Side-chain swaps in a nanobody against a winged helix-turn-helix protein

The target was a winged helix-turn-helix domain-containing protein from Bacteroidales, possibly a single domain of it. The site lay mostly on helices, where exposed glycines sat among charged and aromatic side chains.

Target sequence: MDKSTIGENAGIVWRTLHDNTFSWEELLRHTGLNPLELACAVGWLAREDKITVSYRNGILHFGTYHETYY

Starting nanobody, 120 residues: QGQLVESGGGLVQPGGSLRLSCADAGSGYRIILMGWYRQAPGKERELVARIISSGTIIYADFVKGRFTISRDNAKSTLYLQMNSLKPEDTAMYYCAKLVPVAPLDYREYWGQGTRVTVSA

Backbone model:
């Protein structure tokens, strides 16, 4: 796995989070990435402030800043 | 518009089938995900099905095995085979793709849509 692949996976995660806010497990299902791939992508997005990371009832959740697709 | 053109929509009875096509005339960019979305009148646009660059396919829960997404790379065409259609599937169906234009800089392209109407 190289930087180019991490960047592509970041795009998949970033776009997936435009559809909904997801927990970690939901994000694995909705991206099709393995845990290592997902962690690298999320880490890069979070460092660049492209996603939100929060806790809801003790469970880690991921989202984006809001965007309308009408 | 621009690079994506949908076709295959129409009027069909409940239980019927339609095959949507999305021709991708664009070139030179790697596609990291591509998929089908739909929007019914008065509702928000929602994901129907998506293929990511690894080949993994994601379906919305409401599909329940009725639709199949596929891509013919030689023809640069994305398909949606829709079976067992219900009145609730009535919507404008859009094709979209996501391409990286720079590190962490992505462009999303949409087609104009094709209308699907399911009624008795």
């Amino acid at each position: 796995m190289d930087k180019s692949t991490i960047g592509e996976n970041a795009g998949i995660v970033w776009r997936t989070l435009h559809d909904n806010t997801f927990s970690w497990e939901e994000l694995l299902r909705h991206t099709g990435l393995n845990p290592l791939e997902l962690a690298c992508a999320v880490g890069w997005l979070a460092r660049e402030d492209k996603i939100t990371v929060s806790y809801r009832n003790g469970i880690l959740h991921f989202g984006t800043y809001h965007e309308t697709y009408y | 518009q621009g690079q994506l053109v949908e076709s295959g929509g129409g009027l069909v009875q409940p239980g019927g089938s339609l095959r949507l096509s999305c021709a991708d005339a664009g070139s030179g960019y790697r596609i990291i995900l591509m998929g089908w979305y739909r929007q019914a009148p008065g509702k928000e646009r929602e994901l129907v099905a998506r293929i990511i660059s690894s080949g993994t396919i994601i379906y919305a829960d409401f599909v329940k095995g009725r639709f199949t997404i596929s891509r013919d790379n030689a023809k640069s065409t994305l398909y949606l085979q829709m079976n067992s259609l219900k009145p609730e599937d009535t919507a404008m169906y859009y094709c979209a793709k996501l391409v990286p234009v720079a590190p962490l800089d992505y462009r999303e392209y949409w087609g104009q849509g094709t209308r699907v109407t399911v009624s008795a």

Every structure here was computed, and every verdict on binding came from a predicted interface, not a measurement. Residues are numbered sequentially along each chain, not by an antibody scheme. Each round was made from the best design so far, the incumbent, and compared with it.

Round 1 tried Tyr106Ile in the binder's CDR3, and predicted affinity was sharply lowered. The tyrosine had rested against target Gly11 and Trp14 and hydrogen-bonded to the backbone of Gly7 and Gly11. The variant could not be placed reliably. Glycines leave a helix backbone exposed to a flat ring and its hydroxyl, and isoleucine probably suffered for having neither.

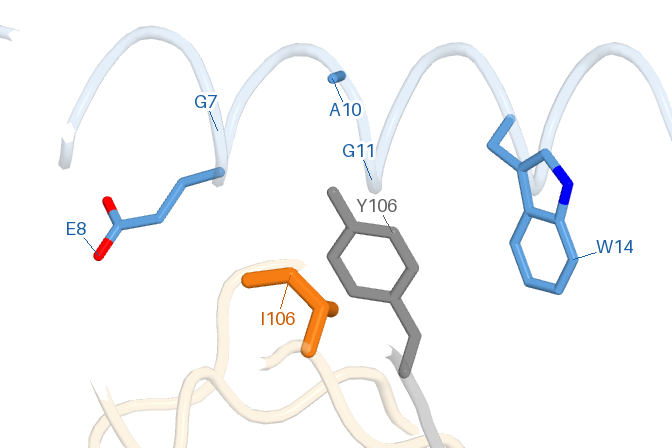
Tyr106Ile is shown with the old side chain gray, the new one orange, and target Gly7, Gly11 and Trp14 blue. Throughout, dashed lines are the polar contacts of just the one model drawn; only those that persist from model to model count as bonds in the text.

In round 2, the binder with Ser53Ile in CDR2 and Leu98Trp in CDR3 was a far weaker predicted hit than the incumbent. Ser53 had only grazed target Glu8 and Ile12, while Leu98 had lain against Gly11 and Arg15. No dependable pose emerged. Tryptophan may have been too bulky so near the helix, but neither swap was tested alone.

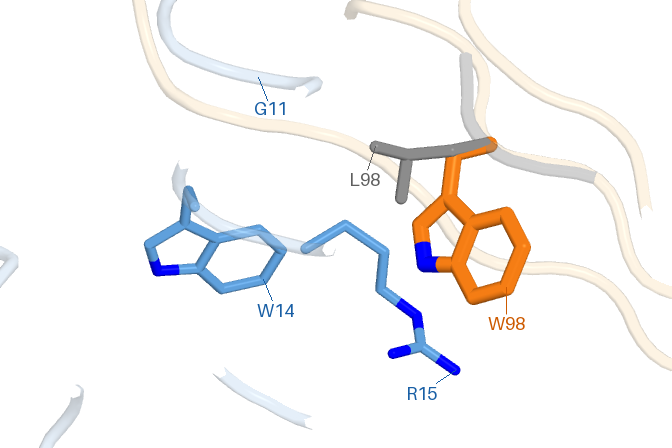
Leu98Trp is overlaid on the earlier pose beside target Gly11, Trp14 and Arg15.

For the round 3 variant, Leu33Asp in CDR1 with Ile58Leu in CDR2, computed affinity declined steeply. Leu33 had touched target Ile12 and Arg15, and Ile58 had touched His30. The new contacts were uncertain. Burying a carboxylate beside the target's Ile12 could have been costly, though the altered branching at binder position 58 may also have mattered.

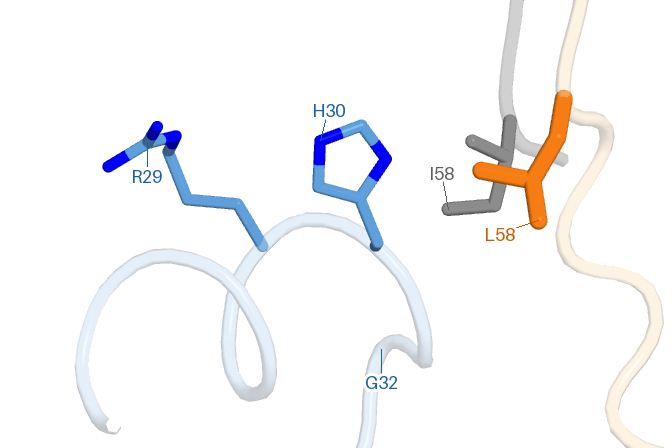
Ile58Leu appears with target Arg29, His30 and Gly32.

Round 4 paired Leu33Pro with Arg50Asn in CDR2, and was predicted to bind far worse. The incumbent's Arg50 had formed a salt bridge with target Asp19, despite lying near the like charge of Arg15. Asparagine cannot form that bridge, and proline may have distorted the binder's backbone. With two swaps and no trustworthy pose, the cause stayed open.

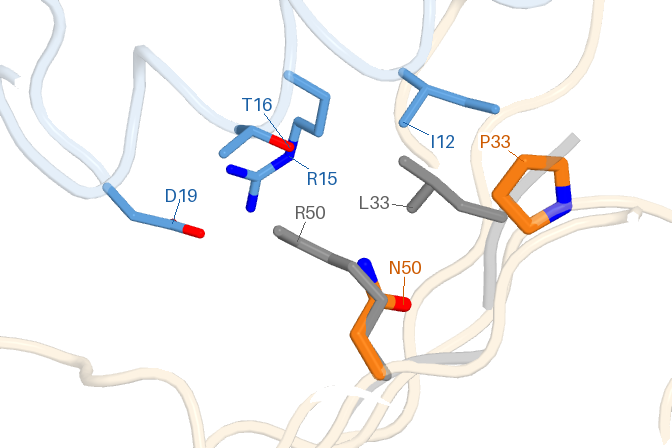
Arg50Asn and Leu33Pro are overlaid on the earlier pose with target Ile12, Arg15, Thr16 and Asp19.

Round 5 put Ile32Lys into CDR1, and modelled affinity was greatly lowered. Isoleucine had fitted against target Glu8 and Gly11, whereas the lysine variant found no convincing placement. Although the nearby glutamate might seem to invite a positive charge, this spot probably suited a compact nonpolar group better.

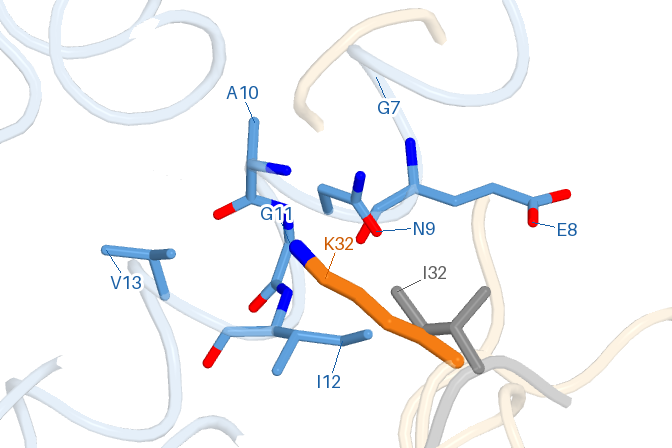
Ile32Lys is drawn against the target stretch from Gly7 to Val13.

The round 6 binder, with Tyr106Met, was a much weaker hit in the predictions. Its pose was unresolved. Methionine is flexible and hydrophobic, but that apparently could not replace a ring against target Trp14 or the hydrogen bonds to the glycines.

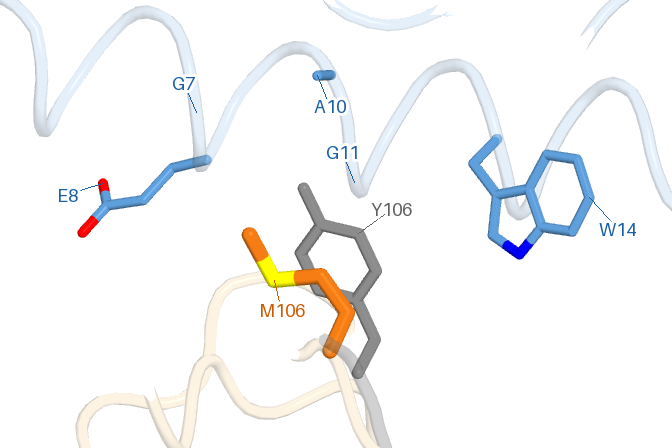
Tyr106Met appears with target Gly7, Gly11 and Trp14.

For Tyr106Thr in round 7, predicted affinity fell a long way. Again the binder could not be positioned with confidence. Threonine kept a hydroxyl, but presumably on too short a side chain to reach the target backbone. All three replacements suggested that tyrosine's ring, reach and hydroxyl worked together.

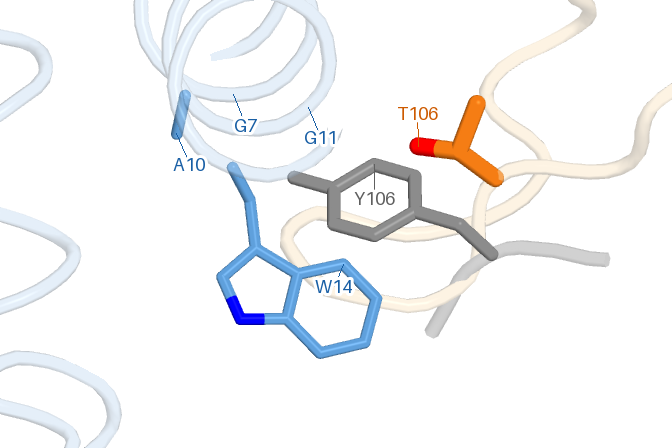
Tyr106Thr is shown near target Gly7, Ala10, Gly11 and Trp14.

Relative to the incumbent, still the starting design, Ile58Ser in round 8 was expected to bind worse. Isoleucine had leaned on target His30, and a small polar serine would cover less of that ring. This remained an inference, since the variant's placement was uncertain.

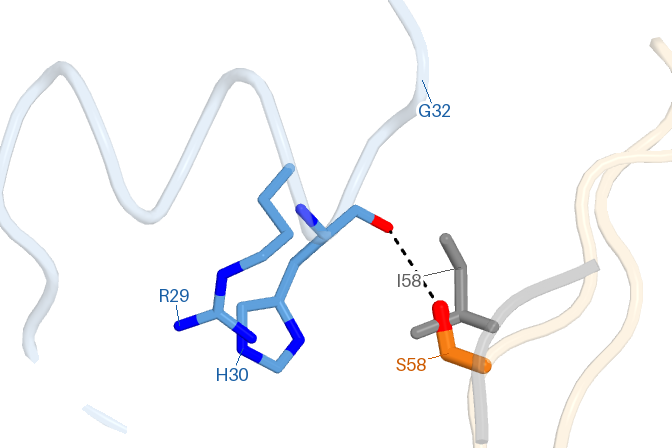
Ile58Ser is drawn beside target Arg29, His30 and Gly32.

Round 9 tried Thr56Tyr in CDR2, and predicted affinity was raised. Threonine had only brushed target Gly32, a loop residue. Tyrosine settled against Thr31 and Gly32 and hydrogen-bonded to the backbone of Arg29, its length apparently bridging a gap. Elsewhere, binder Arg50 gained a hydrogen bond to the backbone of target His30 and no longer sat near Arg15, while binder Leu33 lost contact with Ile12. This variant became the incumbent.

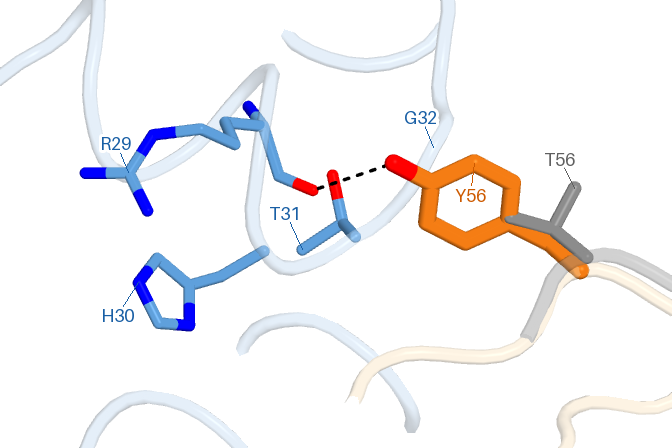
Thr56Tyr appears with target Arg29, His30, Thr31 and Gly32.

In round 10, the binder with Tyr29Phe in CDR1 was a comparable predicted hit. Neither ring kept a steady contact with the target, which probably explained why removing the hydroxyl mattered little. Binder Tyr56 added packing against target Arg29, but the swap was not kept.

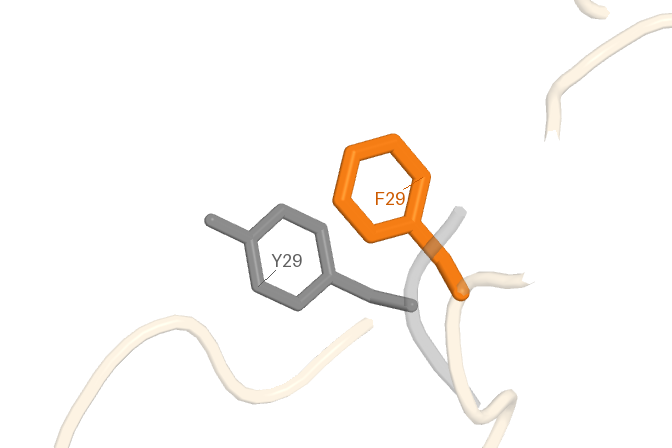
Tyr29Phe is shown with no target residue close enough to draw.

For the round 11 variant, Arg30Lys in CDR1 with Ile57Lys in CDR2, computed affinity improved. Lys30 kept arginine's packing and salt bridge with target Glu8, and position 57 had no lasting contact before or after. Binder Glu44 newly touched target Tyr70. Binder Arg50 lost hydrogen bonds to target Thr16 and His30 and was again near Arg15. These contacts did not explain the gain, and neither swap could be credited alone. Both were carried forward.

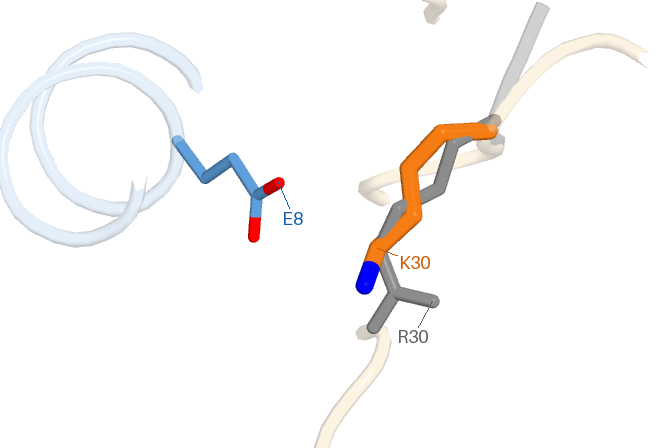
Arg30Lys is drawn with target Glu8.

Pro100Met in CDR3, the swap of round 12, was predicted to bind better than the incumbent. Proline had made no consistent contact, whereas methionine reached target Gly7 and Glu8. Its long, flexible side chain seemed to cover helix surface left open by the glycine. Binder Glu44 lost its contact with target Tyr70. The swap joined the incumbent.

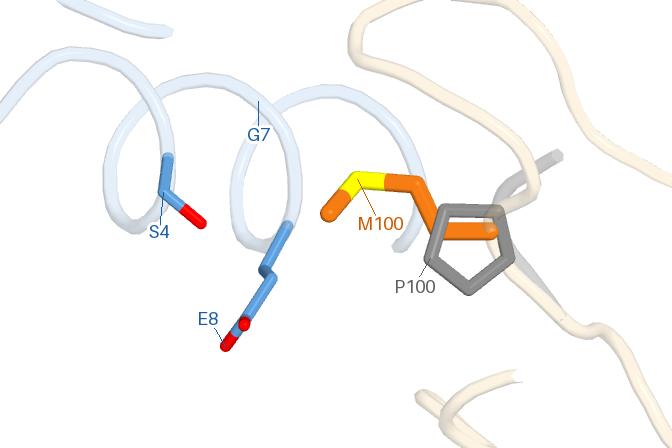
Pro100Met appears beside target Ser4, Gly7 and Glu8.

Round 13 tried Leu33Glu, and modelled affinity was sharply lowered. In this incumbent, leucine touched both target Ile12 and Arg15, but glutamate kept only Arg15 and formed no salt bridge with it. Binder Arg50 lost its bridge to target Asp19, although it moved clear of Arg15 and regained hydrogen bonds to Thr16 and His30. The acid probably both removed nonpolar packing and disturbed nearby charge pairing, consistent with the paired swaps that had put aspartate or proline here.

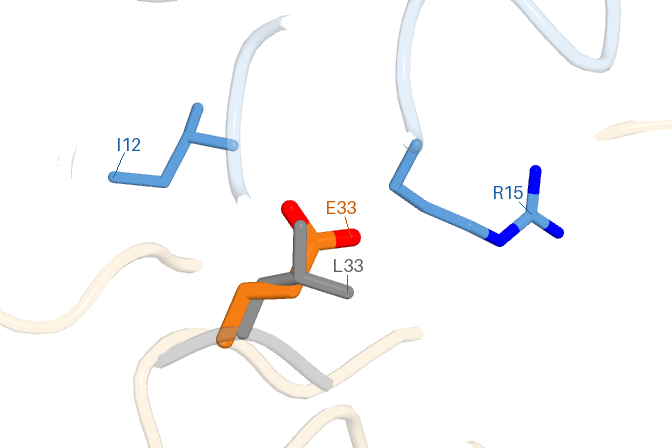
Leu33Glu is shown with target Ile12 and Arg15.

The round 14 binder, with Pro103Ile in CDR3, was predicted to be about as strong a hit as the incumbent. Isoleucine preserved proline's contact with target Trp44 and added Lys3 and Ser4, while binder Leu98 picked up Gly11. The added contacts brought no clear benefit, perhaps because lysine and serine offered little nonpolar surface to bury. Proline stayed.

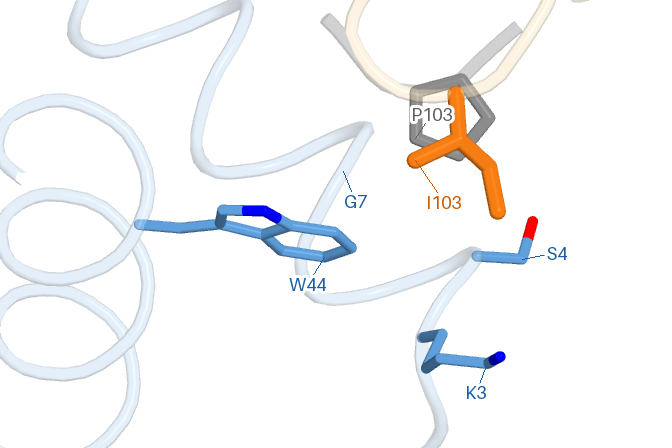
Pro103Ile is drawn among target Lys3, Ser4, Gly7 and Trp44.

For Leu104Ile in CDR3, in round 15, expected affinity declined. Both isomers lay against target Trp44 and Glu48, and isoleucine also reached the target's Lys50. Binder Leu98 gained contact with Gly11, but binder Pro103 came away from Trp44. Branching nearer the backbone may have shifted the loop. Leucine was retained.

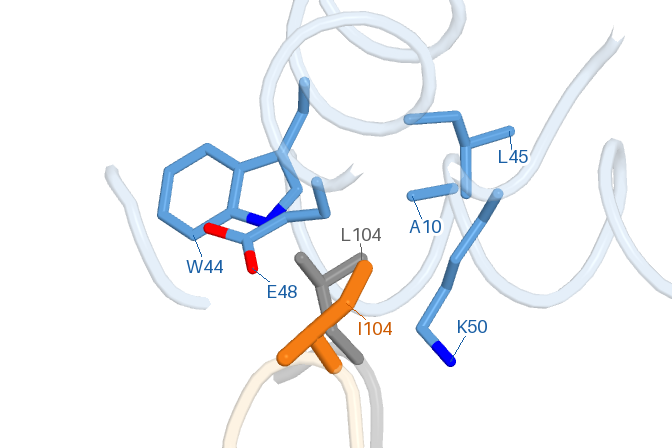
Leu104Ile appears with target Trp44, Leu45, Glu48 and Lys50.

Relative to the incumbent, round 16's Glu108Tyr in CDR3 was predicted to bind worse. Tyrosine still lay along target Arg15, but a hydrogen bond replaced the salt bridge, and a neutral partner probably suited the arginine less. Binder Ile32 traded target Gly11 for Ile12, and binder Pro103 lost Trp44. New contacts between framework Tyr37 and target Asp19 did not compensate, and the swap was dropped.

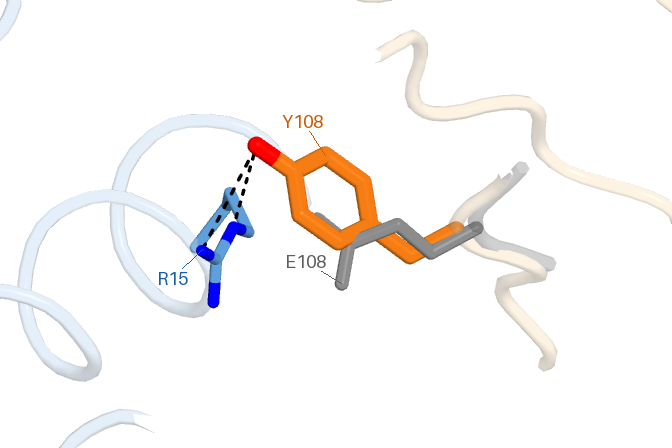
Glu108Tyr is shown beside target Arg15.

The best design was the round 12 variant, carrying Arg30Lys, Thr56Tyr, Ile57Lys and Pro100Met. Its predicted binding was far better than the start's, and its interface was modelled with confidence.

Final sequence: QGQLVESGGGLVQPGGSLRLSCADAGSGYKIILMGWYRQAPGKERELVARIISSGYKIYADFVKGRFTISRDNAKSTLYLQMNSLKPEDTAMYYCAKLVMVAPLDYREYWGQGTRVTVSA

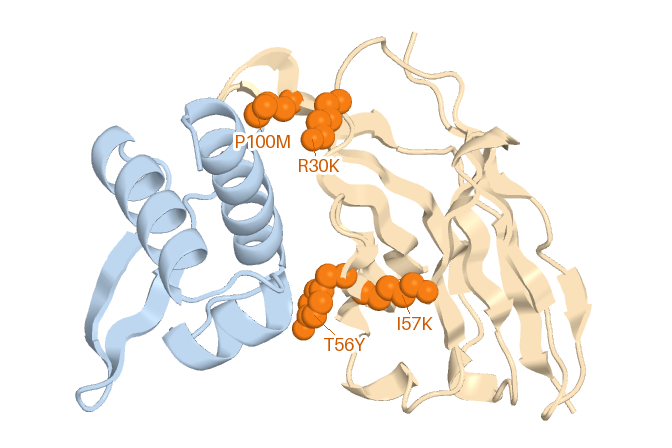
The whole final complex is shown with the target pale blue, the binder pale orange, and side chains that differ from the start as orange spheres.

Overall, the predictions favored a binder that covered the target's Gly7 and Gly11 helix face with tyrosine at 106, isoleucine at 32 and methionine at 100. They favored nonpolar packing from binder Leu33 on Ile12 and Arg15, Ile58 on His30, and Leu104 on Trp44, plus a tyrosine at 56 reaching toward the Gly32 loop. Around this core, the preferred design paired its Glu108 with target Arg15, Lys30 with Glu8, and Arg50 with Asp19, though only Glu108 was swapped alone. Binder positions 29 and 103 tolerated the replacements tried. The predictions disfavored charge at 32 or 33, nonaromatic substitutes at 106, serine at 58, isoleucine at 104 and trading the acid at 108 for tyrosine. Extra bulk at 98 was suspect too, on the weaker evidence of a paired swap.